# Reshaping a nanobody's interface with an Rrf2 family regulator

The target is an Rrf2 family transcriptional regulator from Pseudomonadota, possibly just one domain of it: MRLTRYTDYGLRTLIYLGLKPEGLSTVPEIAACYGISEHHLTKIVGALAHLGHIRTLRGRNGGFSLARK

The starting nanobody, numbered sequentially rather than by an antibody scheme: QVQLVESGGGLVQAGGSLRLSCAASGRTDIIEAYGWFRQAQGKEREFVATISVGDGRTYYTNSVKGRFTISRDDATNTVYLQMNSLKPEDTAIYYCAAADMDFGPVGYLDFLYDYWGQGTQVTVSS

Every structure and binding outcome here is computed, not measured.

## CDR3 around the target's Tyr6

The first variant, D102G/F103L, changes neighboring residues in the binder's CDR3 loop. Asp102 only grazes the target's Tyr6, while Phe103 rests against the target's Tyr6, Lys43, Ile44 and Ala47. Predicted binding drops, and the starting design stays.

The variant cannot be placed on the target with confidence, so there are no new contacts to inspect. Glycine may loosen the loop, and leucine lacks a broad aromatic face, but this pair cannot tell us how much each matters.

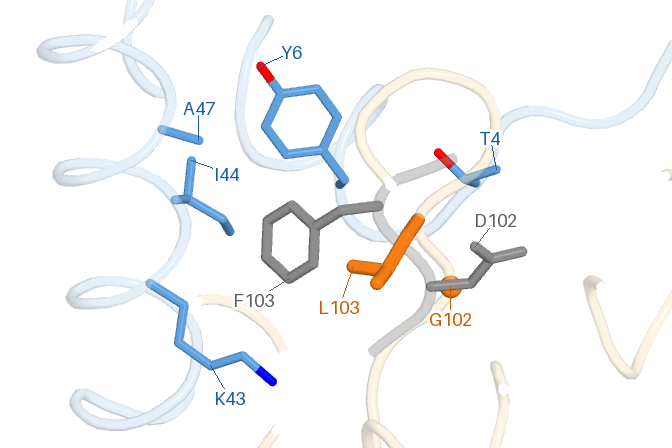
D102G/F103L, with old side chains in gray, new ones in orange and the target's Thr4, Tyr6, Lys43, Ile44 and Ala47 in blue. Only one of the repeated predictions is pictured each time, with dashes for its possible hydrogen bonds; some don't hold up in repeat predictions, and the text doesn't count them.

D102T changes only the aspartate that brushes the target's Tyr6. In terms of modelled binding, it is a step backward from the starting design. Again, no reliable bound structure emerges. Threonine removes a negative charge and adds a branch next to the backbone, either of which could be unwelcome here.

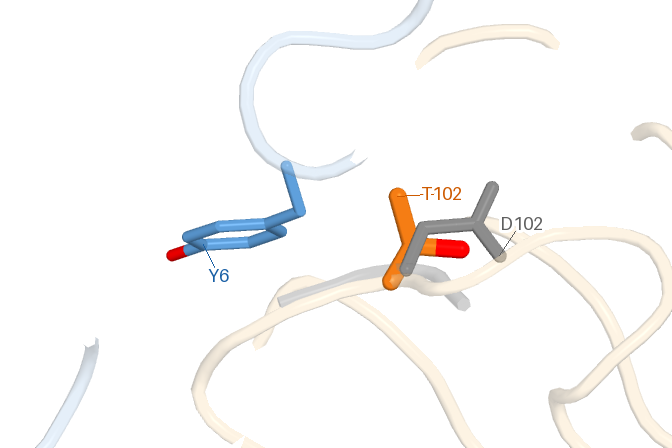
D102T beside the target's Tyr6.

D102E lengthens the same lightly touching side chain by one carbon and keeps its charge. Neither this variant nor the starting design is clearly the better predicted binder, so Asp102 stays.

Glu102 skims the target's Thr4 and Tyr6, and the binder's Phe103 loses contact with the target's Ala47. Alongside the glycine and threonine variants, this suggests that an acidic group matters more at position 102 than its exact reach.

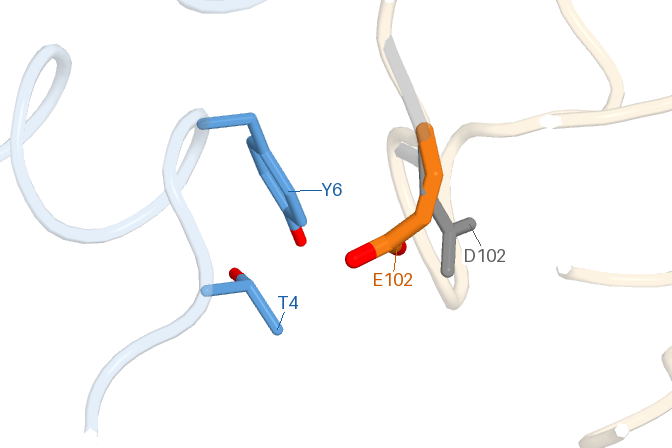
D102E near the target's Thr4 and Tyr6.

F103I replaces the ring that lies against the target's Tyr6, Lys43, Ile44 and Ala47. The mutation renders the nanobody a weaker binder in the prediction and is set aside.

No trustworthy arrangement of the complex is found. Since isoleucine is also hydrophobic, greasiness alone seems insufficient. A flat ring probably fits better against the target's tyrosine and the carbon chain of its lysine.

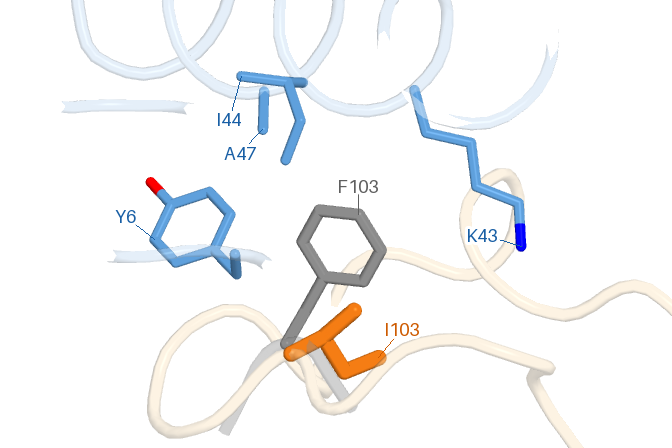
F103I with the target's Tyr6, Lys43, Ile44 and Ala47.

Farther along CDR3, V106F enlarges a valine that contacts the target's Tyr6 and Leu51. It is computed to be neutral for binding, and valine is retained.

Phe106 meets the same partners. Elsewhere, the binder's Phe111 takes over contact with the target's Ala47 from Phe103, Met101 leaves the target's Ile44, and Tyr108 loses its hydrogen bond to the target's His50. The extra bulk appears to shuffle the packing without improving it.

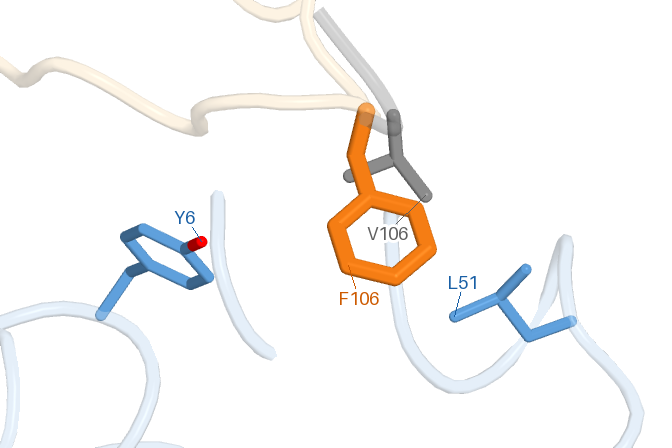
V106F beside the target's Tyr6 and Leu51.

## The target's His40 and N-terminal residues

M101W puts tryptophan in place of a CDR3 methionine nestled among the target's Tyr6, Tyr9, His40 and Ile44. With this mutation, the complex is predicted to form more readily, and the variant becomes the best design so far.

Trp101 keeps those partners, reaches the target's Arg5 and forms a hydrogen bond with His40. Its indole offers both a wide, rigid surface and an NH donor, which plausibly suits this partly polar patch. That seems to outweigh the losses: the binder's Asp100 gives up a hydrogen bond to the target's His39, and Phe103 pulls away from the target's Ile44 and Ala47.

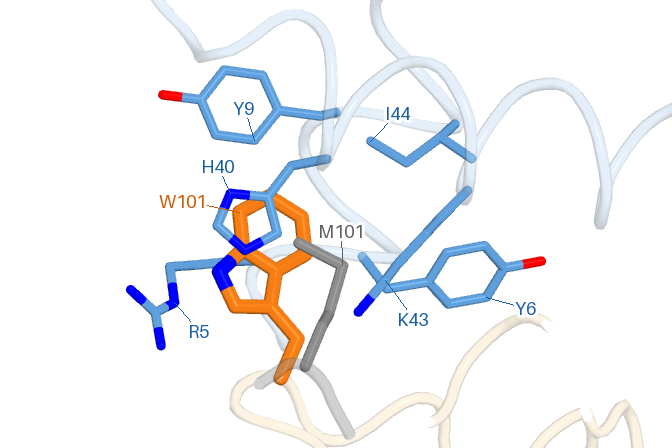
M101W among the target's Arg5, Tyr6, Tyr9, His40, Lys43 and Ile44.

Over in CDR2, R57W replaces an arginine that has no lasting contact with the target. Modelled binding rises, so Trp57 joins Trp101 in the best design so far.

The new ring lies against the target's Arg2, which also gains a hydrogen bond from the binder's Ser52 and a salt bridge from its Asp102. Meanwhile, packing fades between Trp101 and the target's Tyr6, and between Tyr108 and the target's His50. Aromatic faces interact well with arginine, and removing a positive charge from the binder probably makes it easier for Arg2 to approach.

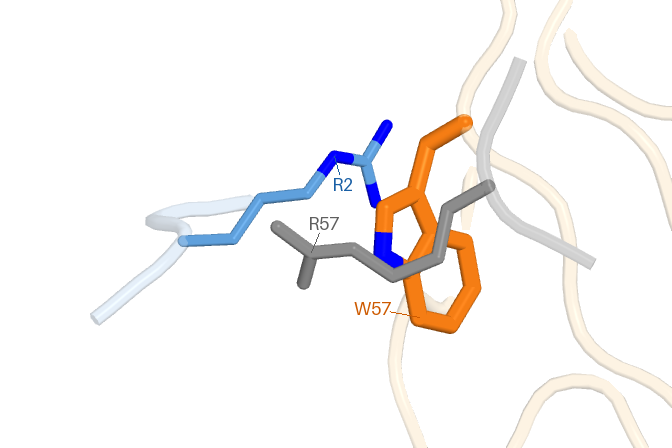
R57W next to the target's Arg2.

## CDR3 along the target's helices

V106D introduces a charge where the binder's valine touches the target's Tyr6 and Leu51. For predicted binding, it is neither a gain nor a loss against the best design so far, and it is not kept.

Asp106 gives up Leu51 but stays against Tyr6 and hydrogen bonds to it, while the binder's Trp101 regains that tyrosine. A polar contact apparently makes up for a hydrophobic one.

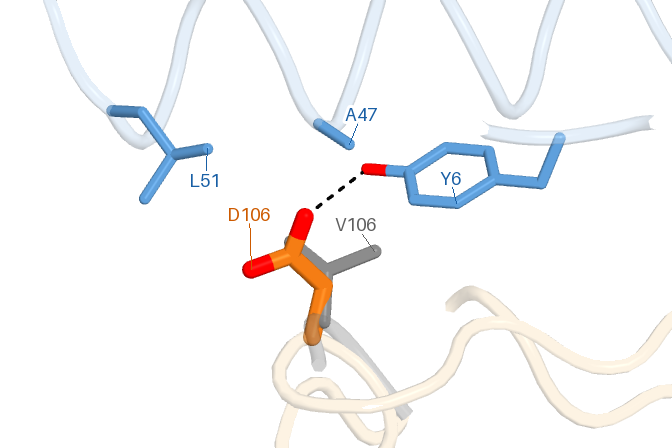
V106D with the target's Tyr6, Ala47 and Leu51.

D100N/Y108F removes a charge and a hydroxyl from CDR3. Asp100 sits against the target's His40, hydrogen bonds to it and forms a salt bridge with the target's Lys43. Tyr108 by now only brushes the target's His50 and Leu51. Of the two designs, the best so far remains the stronger predicted binder by a wide margin.

Asn100 keeps the hydrogen bond but loses the packing and the salt bridge, while Phe108 is as peripheral as the tyrosine was. The contacts point toward position 100, although the paired mutations leave that unproven.

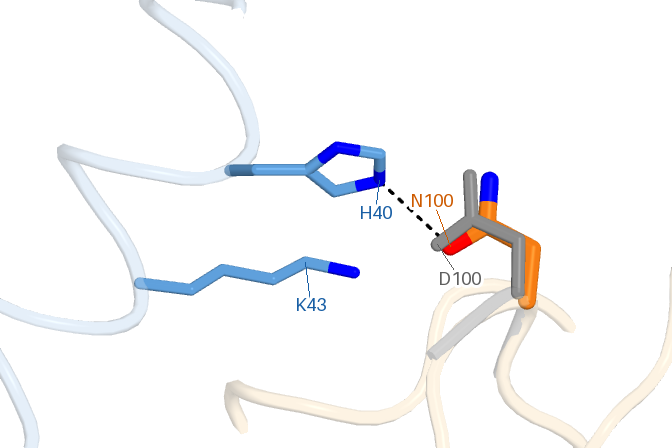
D100N beside the target's His40 and Lys43.

G104P stiffens CDR3 at a glycine in faint contact with the target's Arg2 and Thr4. It leaves the nanobody less able to bind, according to the model, so glycine stays.

Pro104 settles against both residues. The binder's Asp100 also gains a backbone hydrogen bond with the target's Arg5, and Trp101 reaches the target's Tyr6 and Ile36. These added contacts do not explain the decline. Perhaps the loop needs a backbone shape that glycine adopts more easily.

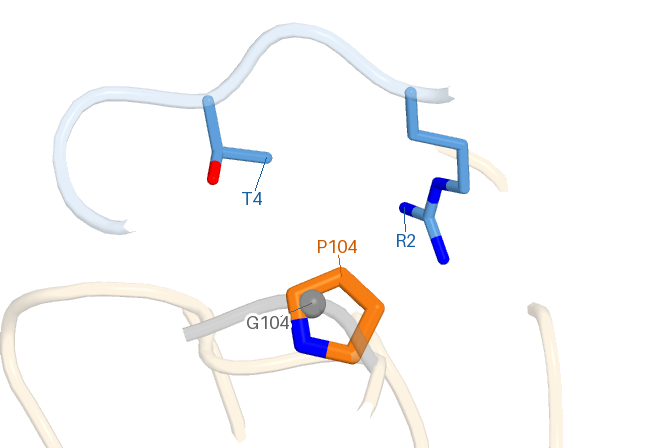
G104P near the target's Arg2 and Thr4.

L112W enlarges a CDR3 leucine that leans on the target's Lys43 and holds it through a backbone hydrogen bond. This is a large loss for computed binding, and the variant is dropped.

Trp112 preserves both interactions and extends to the target's Tyr6 and Ile44, while the binder's Val106 and Tyr108 gain contacts with the target's Ala47 and His50, respectively. However, the target's His40 loses its hydrogen bond with Trp101 and its packing with Asp100, and Phe103 comes off the target's Tyr6. The indole probably crowds neighbors that were making more valuable contacts.

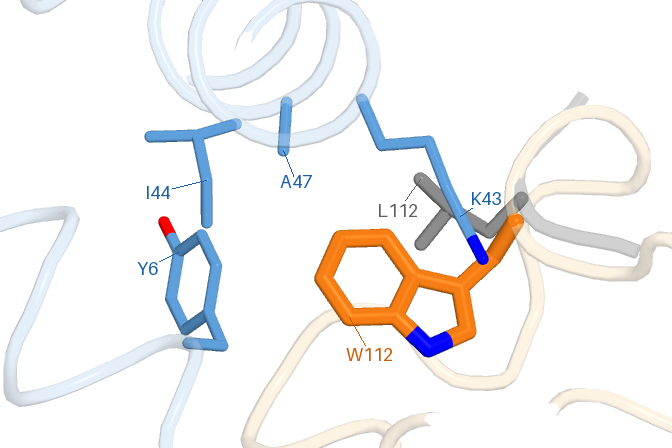
L112W with the target's Tyr6, Lys43, Ile44 and Ala47.

W101M restores the original methionine, now with Trp57 present. The outgoing tryptophan touches the target's Arg5, Tyr9, His40 and Ile44 and hydrogen bonds to His40. After the reversal, the complex is expected to form less readily, so Trp101 stays.

Met101 touches all those residues, plus the target's Tyr6, but makes no hydrogen bond. The binder's Asp100 trades its packing against the target's His40 for a hydrogen bond to His39. This supports the idea that tryptophan's advantage lies in its rigid ring and its bond to His40.

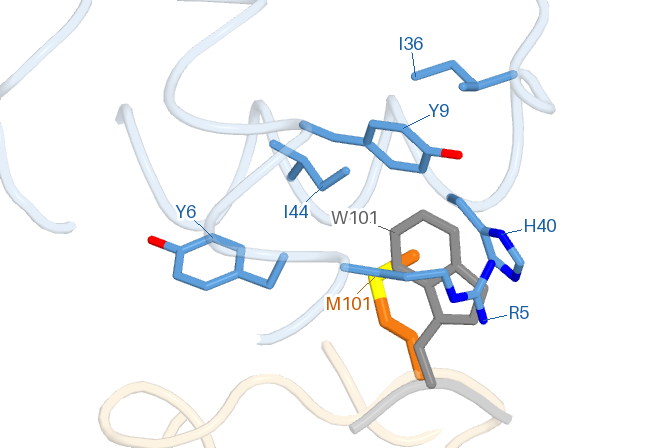
W101M among the target's Arg5, Tyr6, Tyr9, Ile36, His40 and Ile44.

F103Y/L112V adds a hydroxyl to the ring touching the target's Tyr6 and Lys43, and shortens the leucine beside that same lysine. Predicted binding rises, and both mutations enter the best design so far.

Tyr103 keeps its partners and adds the target's Ile44, while Val112 preserves leucine's contacts. Elsewhere, the binder's Trp101 reaches the target's Ile36, Pro105 meets the target's Tyr6, and Asp102 forms a backbone-to-backbone hydrogen bond with the target's Arg5. Asp100 loses its salt bridge to Lys43. A smaller residue at 112 may give the ring room to settle, but neither mutation can be credited alone.

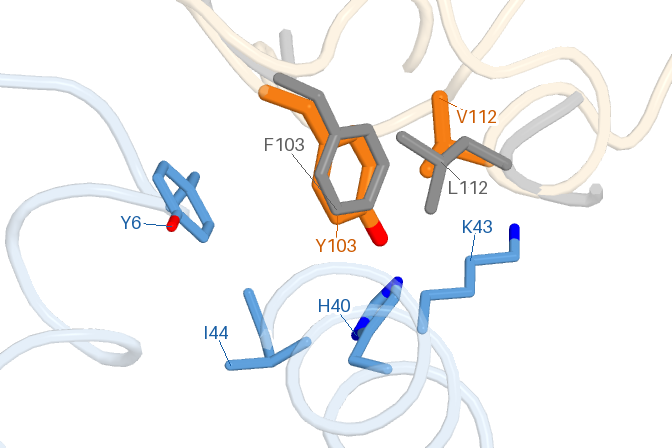
F103Y/L112V with the target's Tyr6, His40, Lys43 and Ile44.

## Acidic side chains around the interface

E32Y/D100E alters a CDR1 glutamate that forms a salt bridge with the target's Arg5, along with the CDR3 aspartate that touches and hydrogen bonds to the target's His40. In modelled binding, it is a step back from the best design so far.

Tyr32 finds no stable partner, and Glu100 hardly reaches His40. The binder's Val106 picks up the target's Leu51, while Trp101 loses the target's Ile36. Either broken polar interaction could account for the decline.

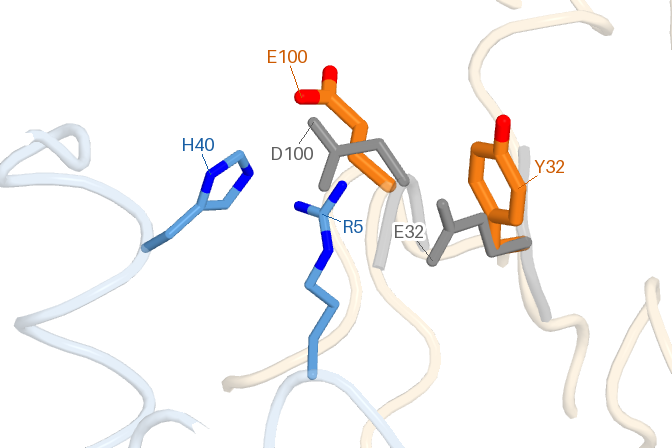
E32Y/D100E near the target's Arg5 and His40.

D100V/Y103G swaps the aspartate bonded to the target's His40 for a nonpolar residue and removes the ring lying against the target's Tyr6, Lys43 and Ile44. Between this variant and the best design so far, the prediction favors the latter by far.

The model finds no convincing placement for the variant. Losing a hydrogen-bonding group and a broad packing surface together likely undermines the center of the interface, though their shares cannot be separated.

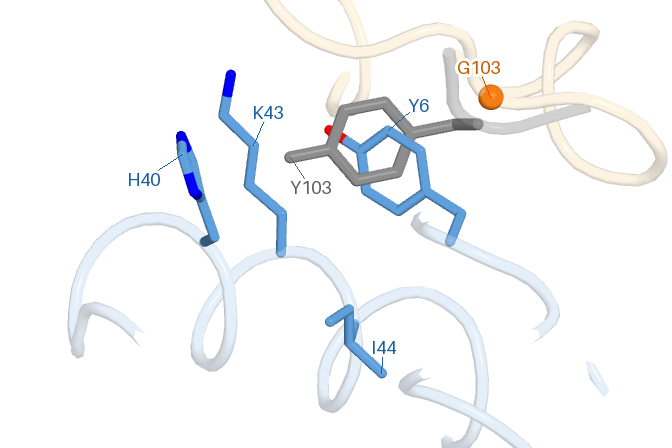
Y103G with the target's Tyr6, His40, Lys43 and Ile44.

V106D returns in the current design, where the valine contacts the target's Tyr6 and Ala47. It makes the nanobody neither stronger nor weaker as a predicted binder, and valine again stays.

Asp106 touches and hydrogen bonds to Tyr6. The binder's Trp101 exchanges the target's Ile36 for Tyr6, Asp100 loses its packing against the target's His40, and Asp102 loses its backbone bond to the target's Arg5. Gains and losses seem to cancel, as before at this position.

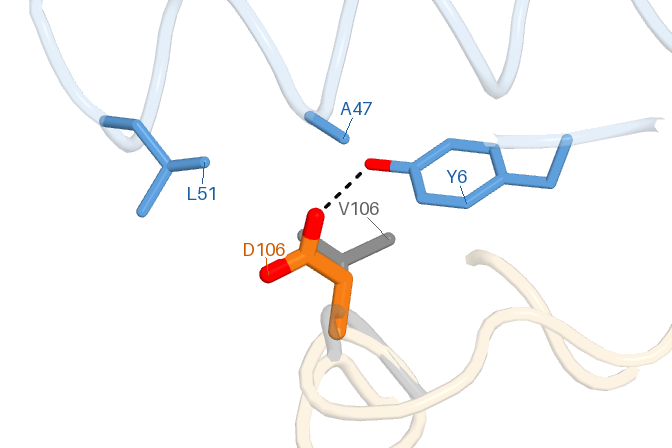
V106D beside the target's Tyr6, Ala47 and Leu51.

D100E/D110E lengthens two CDR3 aspartates. Asp100 rests against and hydrogen bonds to the target's His40, whereas Asp110 has no consistent target contact. The pair is a loss for predicted binding and is not adopted.

Glu100 still lies against His40 but lacks the hydrogen bond, and Glu110 remains uninvolved. Since charge is unchanged, side-chain length at 100 is the likelier cause, though an indirect effect from 110 is possible.

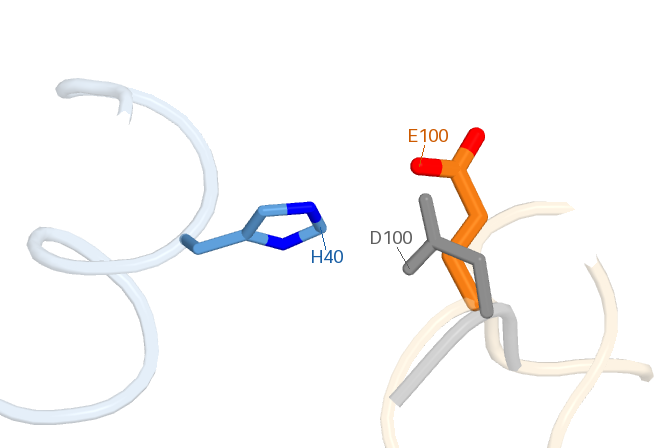
D100E beside the target's His40.

## The interface as a whole

The best design overall is R57W/M101W/F103Y/L112V. It is predicted to bind far better than the starting nanobody, with moderate confidence in the modelled interface.

Its sequence is: QVQLVESGGGLVQAGGSLRLSCAASGRTDIIEAYGWFRQAQGKEREFVATISVGDGWTYYTNSVKGRFTISRDDATNTVYLQMNSLKPEDTAIYYCAAADWDYGPVGYLDFVYDYWGQGTQVTVSS

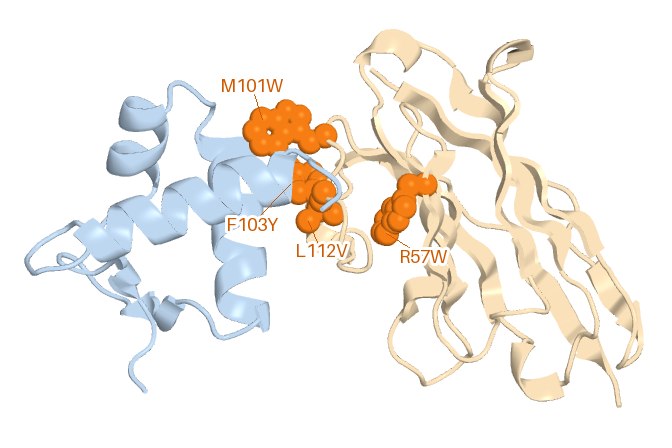
The final complex, with the target in pale blue, the binder in pale orange and side chains that differ from the start as orange spheres.

Against this target, the predictions favor well-placed aromatic rings. On the binder, that means tryptophan at 101 to fill the patch around the target's Tyr9, His40 and Ile44, and tryptophan at 57 to meet the target's Arg2. It also means a ring at 103 against the target's Tyr6 and Lys43, with tyrosine doing well when paired with a compact valine at 112.

Around those rings, the predictions favor keeping the binder's acidic residues. Glu32 pairs with the target's Arg5, Asp55 and Asp102 with its Arg2, and Asp114 with its Lys43, although positions 55 and 114 are never varied. Asp100 hydrogen bonds to the target's His40, and every variant replacing it fares worse, always alongside a second mutation.

Binder position 106 is forgiving, with valine, phenylalanine and aspartate performing about equally. The predictions argue against a nonaromatic residue at 103, losing the acid at 102, proline at 104 and tryptophan at 112. The last two both add contacts yet lower predicted binding, so a larger side chain seems worthwhile only where the loop and its neighbors can accommodate it.